The target was ribonuclease VapC, a member of a family of RNA-cleaving toxins from microbial toxin–antitoxin systems.

Target sequence: MVVDTSAVIAILWNEPERHPFVAAVQADATRLISAGSALEAAVVVMRRTGPETASRAAAELDAVMNQLGLAIEPVTAAQAGIAREAYRRYGKGCHRAGLNFGDCLAYALAKDSDEPLLFKGGDFALTDVIPVPVKPGTMP

The starting design was a 69-residue minibinder that met it with two helices.

Starting sequence: NKRIEQLKEQLQSELEAYMAQKNKNQREAAEKGLSPEEARAIKKANFKEMEKKVIEIVRQIAEEEAKLQ

Predicted complex (target, then binder):
């Protein structure tokens, strides 16, 4: 599977999706993350914590990605082409899916690697990406 | 909406079957000592029909949800 930024953050910040997401990752021998998604996740955690603790927050993110066994994949020229086409079809202002810059990179790795995508939210669900199934959680 | 719920159940079932087959193929590739590239080529050939089914169900869900606007 490819793991989107949204799924990594849900795991790191102990959101309701954490446990089913960890279970889904652990059940797959192929565990990829785009270098673009890894950077996006780092930016998100650093901005939340502020400059004095940003290095520690990034180290915690790195530890979680390593514990999950995520391989960071380069953003290639082929993926840039796939991402551009994804933005044309599904991008914000172009389609109801409303993919942003980071979404298009995660989409591109999923398509380039022939892997399903693990994500939180509804945006990718309106695209032709193969979603990783997760069991419905009981939400209080 | 019963139609959307039925499509989502069907999608869940197809995706679980997809993941089970993916895990089986990865195990078999490891047993044969295939490179990641060789394993991916075999996966691509074997999964085309399942991916088409999943994408079609997703498209139908999107159409039904658009009707609720």

The site consisted largely of target loops. Pro116, Ile130, Pro131 and Pro133 offered nonpolar surface, while Asp28, Asp114 and Glu115 offered negative charge. All structures and binding outcomes here were computed, not measured. Each round was compared with the incumbent, the best design up to that point.

Round 1 combined Tyr18→Met in the first helix with Lys43→Pro in the second, and was predicted to render the binder less potent. Tyr18 had rested against the target's Pro116 and Ile130, whereas methionine reached only Ile130. Lys43 had formed a salt bridge with target Glu115 and a hydrogen bond to the Asp114 backbone. Proline, which is uncharged and tends to disrupt helices, kept neither. New contacts from binder Gln26 and Lys48 evidently did not compensate, and either change could have caused the loss.

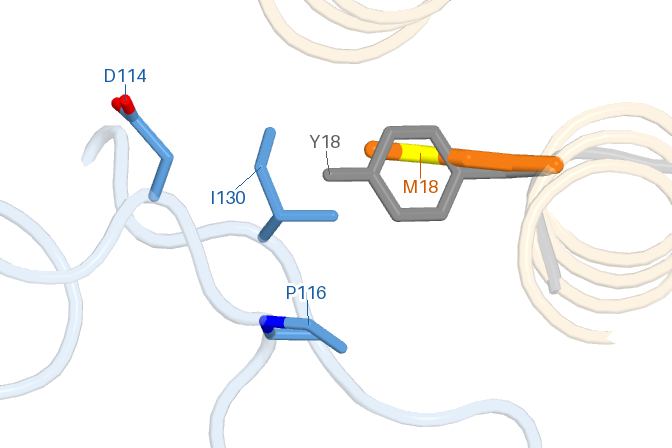
Tyr18→Met near target Asp114, Pro116 and Ile130, with the old side chain in gray, the new one in orange and target residues in blue. Throughout, dashed lines are the polar contacts of just the one model drawn; the text goes by what most predictions agree on, which may be fewer bonds.

In round 2, Lys44→Arg in the second helix left predicted binding essentially unchanged. Lysine had only grazed the target's Asp114, while arginine lay against it and formed a salt bridge. Binder Arg40 meanwhile lost its contact with target Ser113. A plausible new charge pair was not enough, and the starting design stayed.

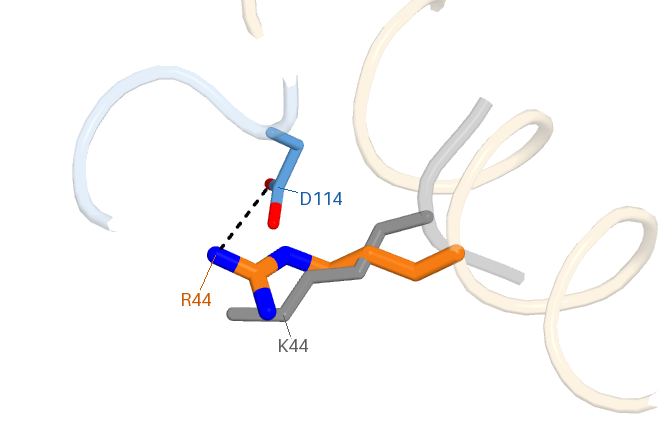
Lys44→Arg beside target Asp114.

Round 3 tried Lys22→Tyr in the first helix, and computed binding went down sharply. Lysine had bridged the target's Asp28 and Glu115 and touched Pro116. Tyrosine instead met Pro133, with the binder docked in a different orientation. The bulky ring may have been hard to accommodate in the original arrangement.

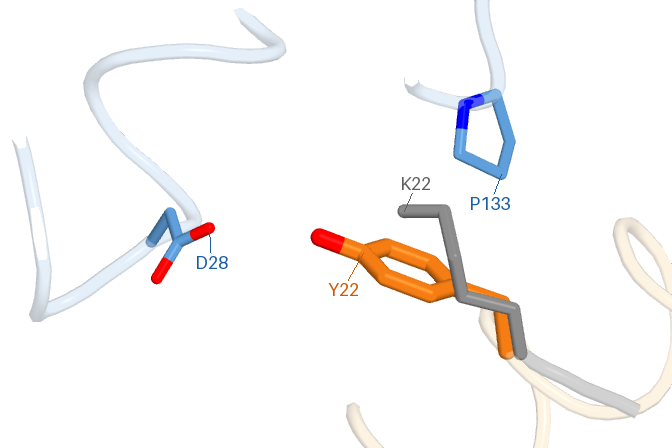
Lys22→Tyr with target Asp28 and Pro133, the old binder superimposed on the new pose.

Gln12→Met, in round 4, probably made no difference to binding, according to the prediction. This first-helix glutamine had brushed the target's Pro133 and Val134, and methionine settled against Pro133. A nonpolar side chain suited proline, but the contact seemed too peripheral to matter.

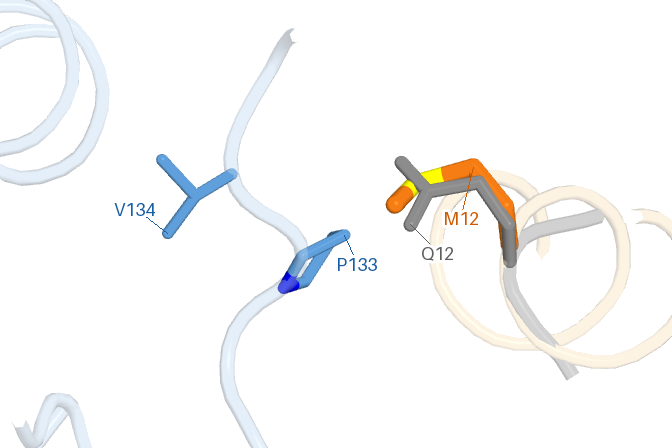
Gln12→Met near target Pro133 and Val134.

In round 5, Leu15→Met left the modelled hold on the target looser than the incumbent's. Leucine, on the first helix, had sat against the target's Pro131 and Pro133. Methionine kept both and added Ile130, so the contacts alone did not explain the loss. Perhaps branched leucine fitted the proline rings better than a longer, more flexible chain.

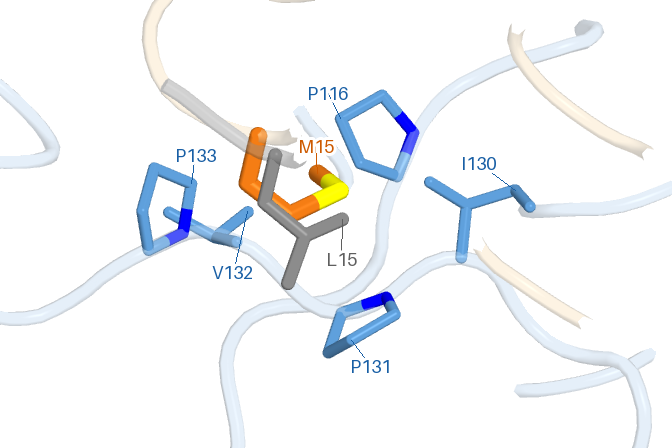
Leu15→Met among target Pro116, Ile130, Pro131, Val132 and Pro133.

Round 6, Glu65→Gly, rendered the binder neither more nor less potent in the model. Neither residue engaged the target consistently from this spot near the end of the second helix, so there was apparently little to lose.

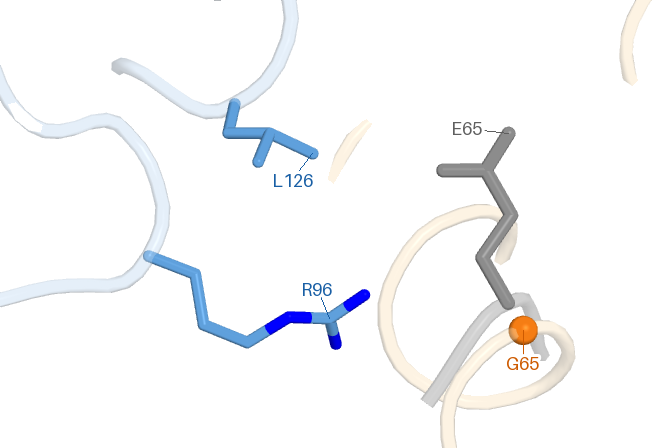
Glu65→Gly with target Arg96 and Leu126.

Glu51→Gly, in round 7, left computed binding about the same. The glutamate, midway along the second helix, had leaned on the target's Ile130, which glycine hardly reached. Binder Glu16 also slipped off target Pro133. Both contacts appeared dispensable in this design.

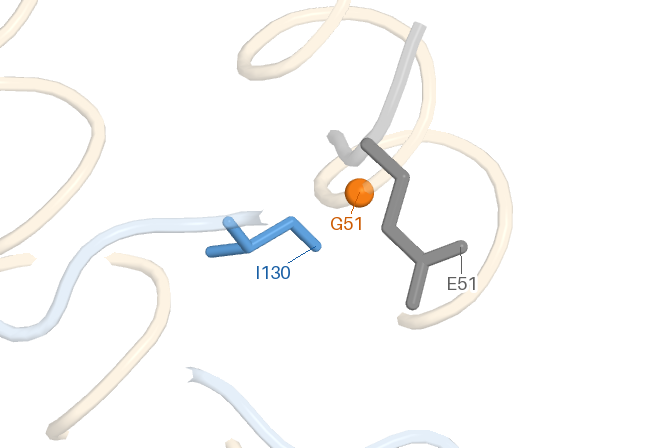
Glu51→Gly beside target Ile130.

With Glu16→Ile in round 8, predicted binding stayed put. Both side chains lay against the target's Pro133 from the first helix. The carbon portion of glutamate presumably already supplied what a fully nonpolar residue could offer there.

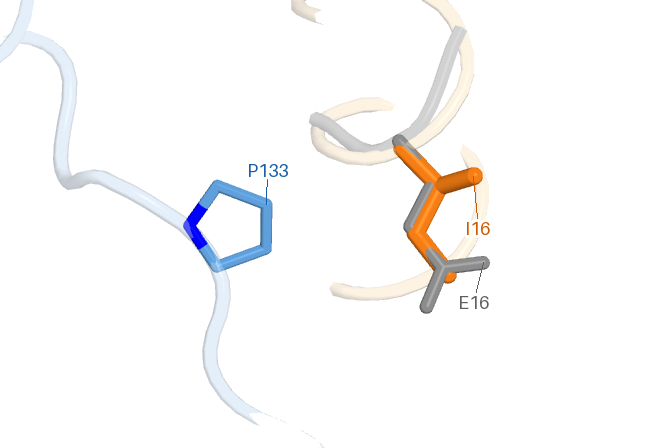
Glu16→Ile beside target Pro133.

Round 9 paired Gln26→Phe in the first helix with Ile55→Val in the second, which probably made no difference to modelled binding. Phenylalanine exchanged glutamine's hydrogen bond to the target's Thr30 for nonpolar contact with Ala29. The shorter valine only skimmed target Asp128 and Ile130, where isoleucine had sat firmly. The changes could have been individually neutral or mutually cancelling, and the starting design remained the incumbent.

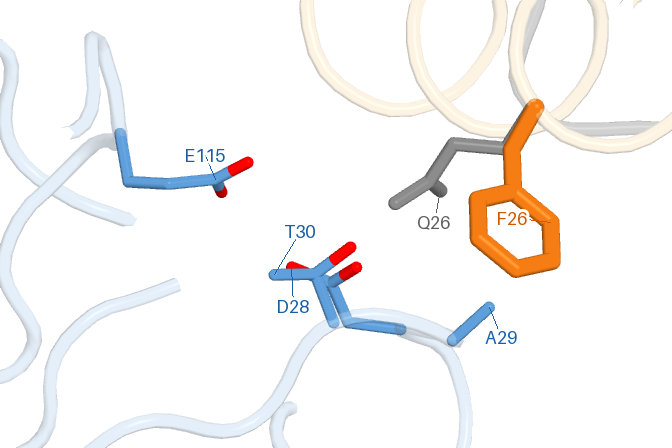
Gln26→Phe with target Asp28, Ala29, Thr30 and Glu115.

In round 10, Lys22→Val left the predicted hold tighter than the incumbent's. Valine gave up lysine's salt bridges to the target's Asp28 and Glu115 and made only glancing contact with Ala27 and Asp28. Binder Gln26 and Lys43 also lost hydrogen bonds. However, binder Phe47, on the second helix, now lay against target Asp114, Glu115 and Ile130. The gain seemed to come from this resettling more than from valine's own contacts. The Val22 design became the incumbent.

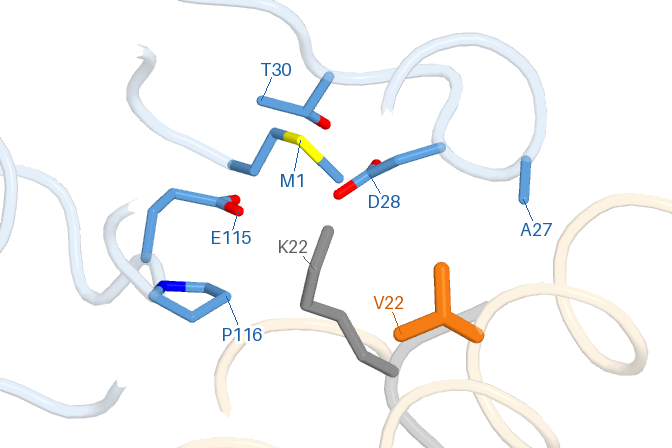
Lys22→Val among target Met1, Ala27, Asp28, Thr30, Glu115 and Pro116.

Round 11, Leu15→His, was predicted to render the binder far less potent. Histidine kept the target's Pro131 but lost Pro133, as did neighbouring binder Glu16, and the binder shifted on the site. A flat, polar ring was probably a poor substitute for leucine against two prolines.

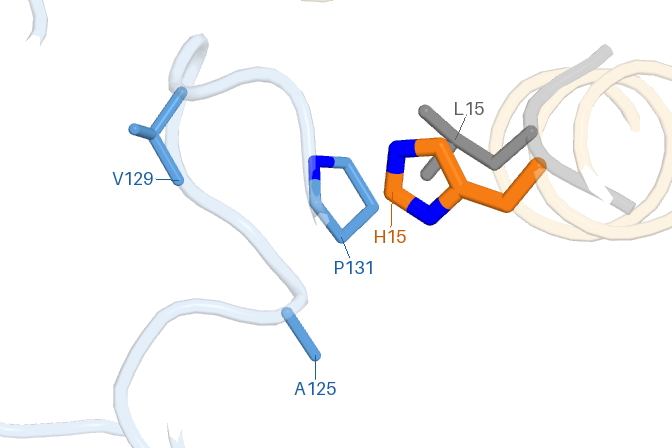
Leu15→His with target Ala125, Val129 and Pro131, the old binder superimposed on the new pose.

In round 12, Asn23→Glu and Lys44→Arg together strengthened computed binding. On the first helix, glutamate made fuller contact with the target's Ala27 than asparagine had. Lys44 already formed a salt bridge with target Asp114 in this incumbent, and arginine preserved it. These modest differences did not clearly account for the gain, nor could this round divide the credit. Both changes were carried forward alongside Val22.

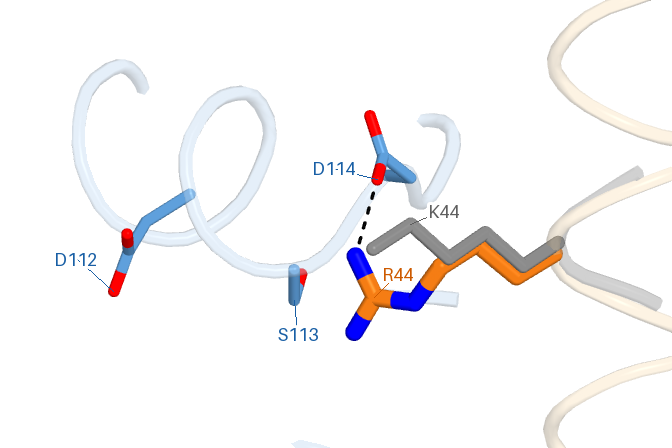
Lys44→Arg with target Asp112, Ser113 and Asp114.

Round 13 joined Leu15→Asn with Arg40→Lys, and predicted binding went down steeply. Small, polar asparagine held the target's Pro131 but lost Pro133, as histidine had. On the second helix, Arg40 had hydrogen-bonded to the backbone of target Ser113 and paired with Glu115, while lysine found no lasting partner. The salt bridge from binder Glu16 to target Lys135 also disappeared. From this round alone, either change might have been responsible.

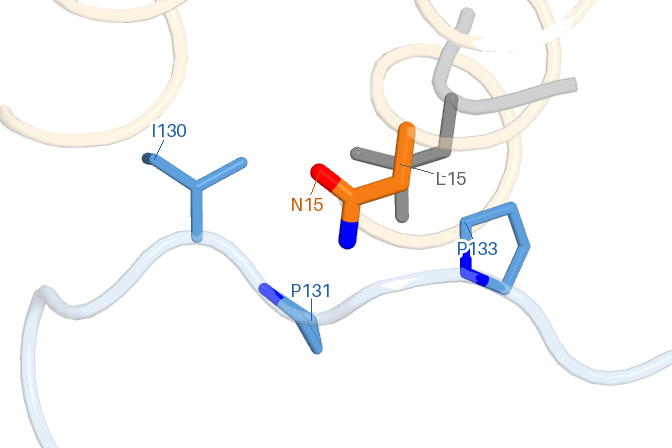
Leu15→Asn near target Ile130, Pro131 and Pro133.

Gln12→Tyr, in round 14, probably made no difference to predicted binding. Tyrosine lay against the target's Pro133 and Lys135, which glutamine had only brushed, but binder Glu16 lost its salt bridge to Lys135. As with methionine earlier, extra contact at this edge brought no net benefit.

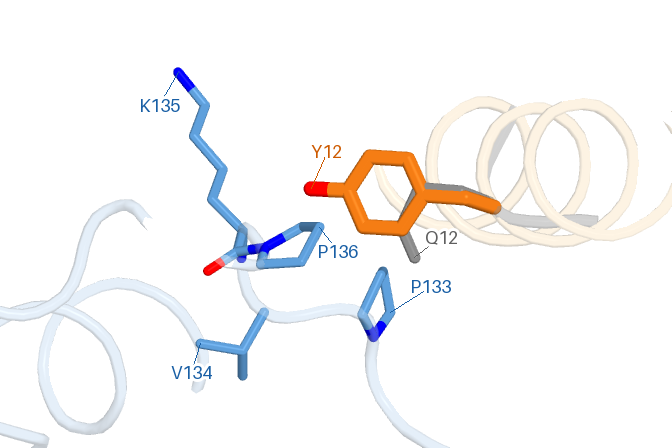
Gln12→Tyr with target Pro133, Val134, Lys135 and Pro136.

In round 15, Lys43→Tyr left the modelled hold much looser than the incumbent's. Lysine had formed salt bridges with the target's Asp28 and Glu115 and a hydrogen bond to Thr30. With tyrosine, the binder could not be placed reliably, so no new contacts could be read. Removing a positive charge from between acidic residues, and adding bulk there, was a likely cause.

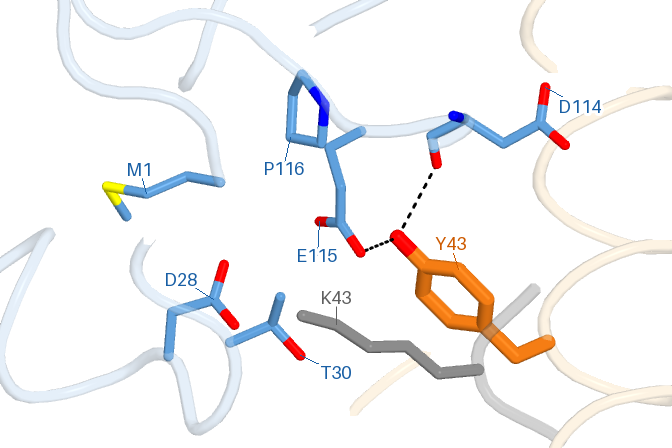
Lys43→Tyr with target Met1, Asp28, Thr30, Asp114, Glu115 and Pro116.

Round 16, Phe47→Trp, rendered the binder less potent in the prediction. Both rings touched the target's Asp114, Glu115, Pro116 and Ile130. Binder Met19 and Val58 gained contacts elsewhere, while Glu16 lost its bridge to target Lys135. The contacts gave no clear explanation, though the larger ring may have fitted less comfortably.

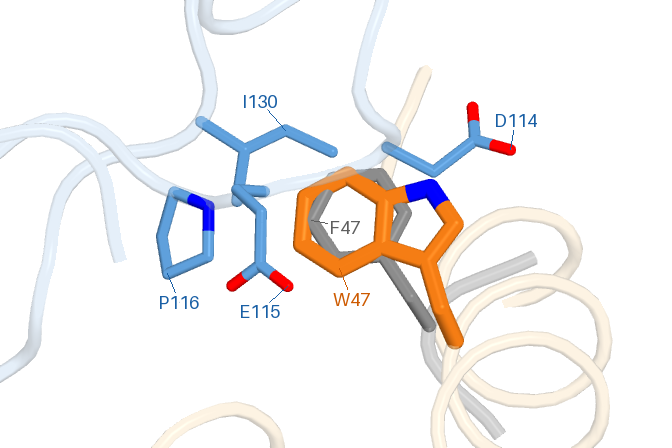
Phe47→Trp against target Asp114, Glu115, Pro116 and Ile130.

In round 17, Arg40→Lys by itself left computed binding about where it was. Lysine again gave up arginine's links to the target's Ser113 and Glu115, and binder Glu16 and Lys43 lost the same contacts as in round 13. Since all this was tolerated, the steep fall in that round pointed to Leu15→Asn.

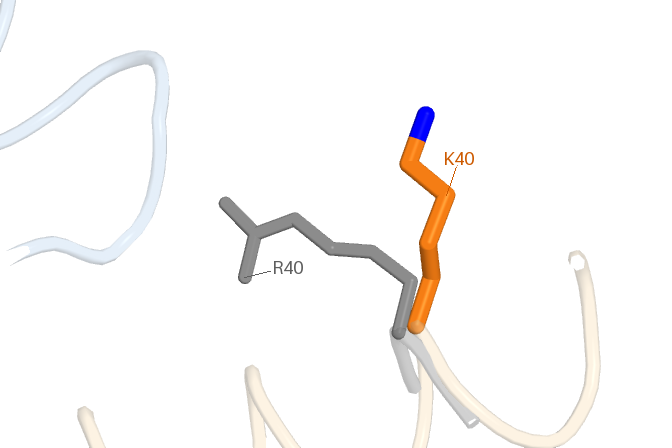
Arg40→Lys with the old binder superimposed on the new pose and no target residue near enough to draw.

With Gln26→Tyr in round 18, modelled binding went down. Glutamine had hydrogen-bonded to the backbone of the target's Ala27 and Ala29 and rested against Asp28 and Ala29. Tyrosine kept the Ala29 contact and bonded to Thr30, while binder Lys43 lost its own bond to Thr30. An amide seemed better matched to the backbone in this arrangement, although phenylalanine had been tolerated in an earlier design alongside Ile55→Val.

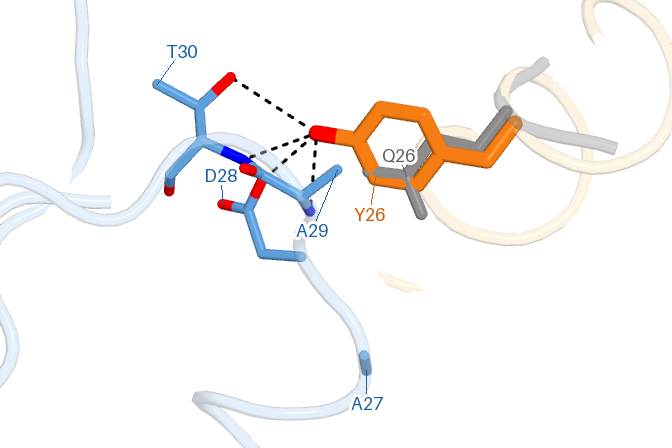
Gln26→Tyr with target Ala27, Asp28, Ala29 and Thr30.

Val22→Lys, in round 19, probably improved binding, as judged by the prediction. Where valine had scarcely reached the target's Ala27 and Asp28, lysine restored salt bridges to Asp28 and Glu115 and contact with Pro116. The binder shifted, bringing its Tyr18 onto target Ile130 and its Met19 onto Pro116, while its Glu23 and Gln26 let go of Ala27. This reversed round 10, but with Glu23 and Arg44 now present, suggesting that the better residue at position 22 depended on its surroundings. The change was kept.

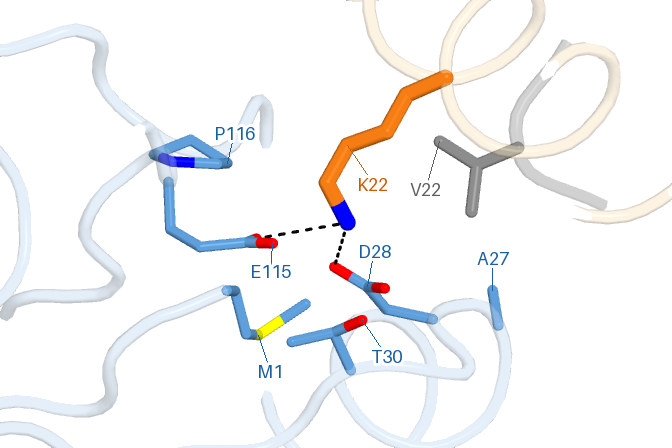
Val22→Lys among target Met1, Ala27, Asp28, Thr30, Glu115 and Pro116.

That design was the best overall, with a confidently modelled interface and far better predicted binding than the start.

Final sequence: NKRIEQLKEQLQSELEAYMAQKEKNQREAAEKGLSPEEARAIKRANFKEMEKKVIEIVRQIAEEEAKLQ

It differed from the start only by Asn23→Glu and Lys44→Arg. Arg44 alone had made little difference, which implicated Glu23 or the pair together. Yet Glu23 had no steady partner in the final complex, so its contribution remained unexplained. Phe47, though unchanged, had joined the interface, and binder Glu51 and Glu65 now paired with target Lys111 and Arg96.

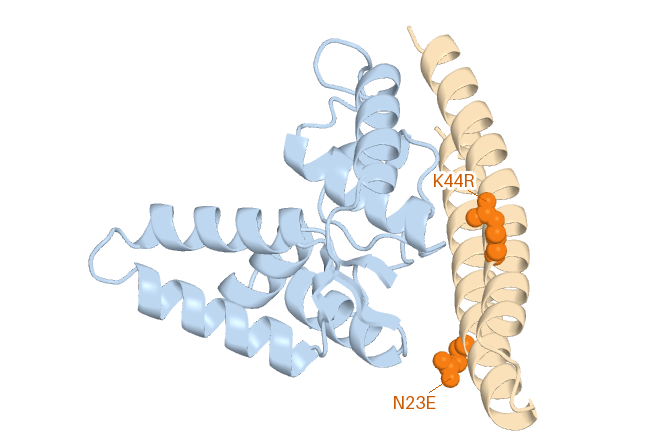
The final complex, with the target in pale blue, the binder in pale orange and the side chains that differ from the start as orange spheres.

For this target, the predictions favored well-fitted nonpolar side chains over the prolines and Ile130, with positive charges facing the acidic loops. Binder position 15 called for leucine against target Pro131 and Pro133; methionine was worse and polar residues much worse. Position 47 favored phenylalanine over tryptophan against target Asp114, Glu115 and Ile130. Binder Tyr18 and Met19 covered target Pro116, though neither was tested alone.

On the acidic side, the predictions favored binder Lys43 near target Glu115, Arg44 at Asp114 in company with Glu23, and, once that pair was present, Lys22 between Asp28 and Glu115. Glutamine suited position 26, beside the target's Thr30. Tyrosine was to be avoided at binder positions 22, 26 and 43, and proline at 43 remained suspect. The changes tried at positions 12, 16, 51 and 65, and Arg40→Lys alone, hardly moved predicted binding, so an added or lost contact was a poor guide unless the rest of the interface was read with it.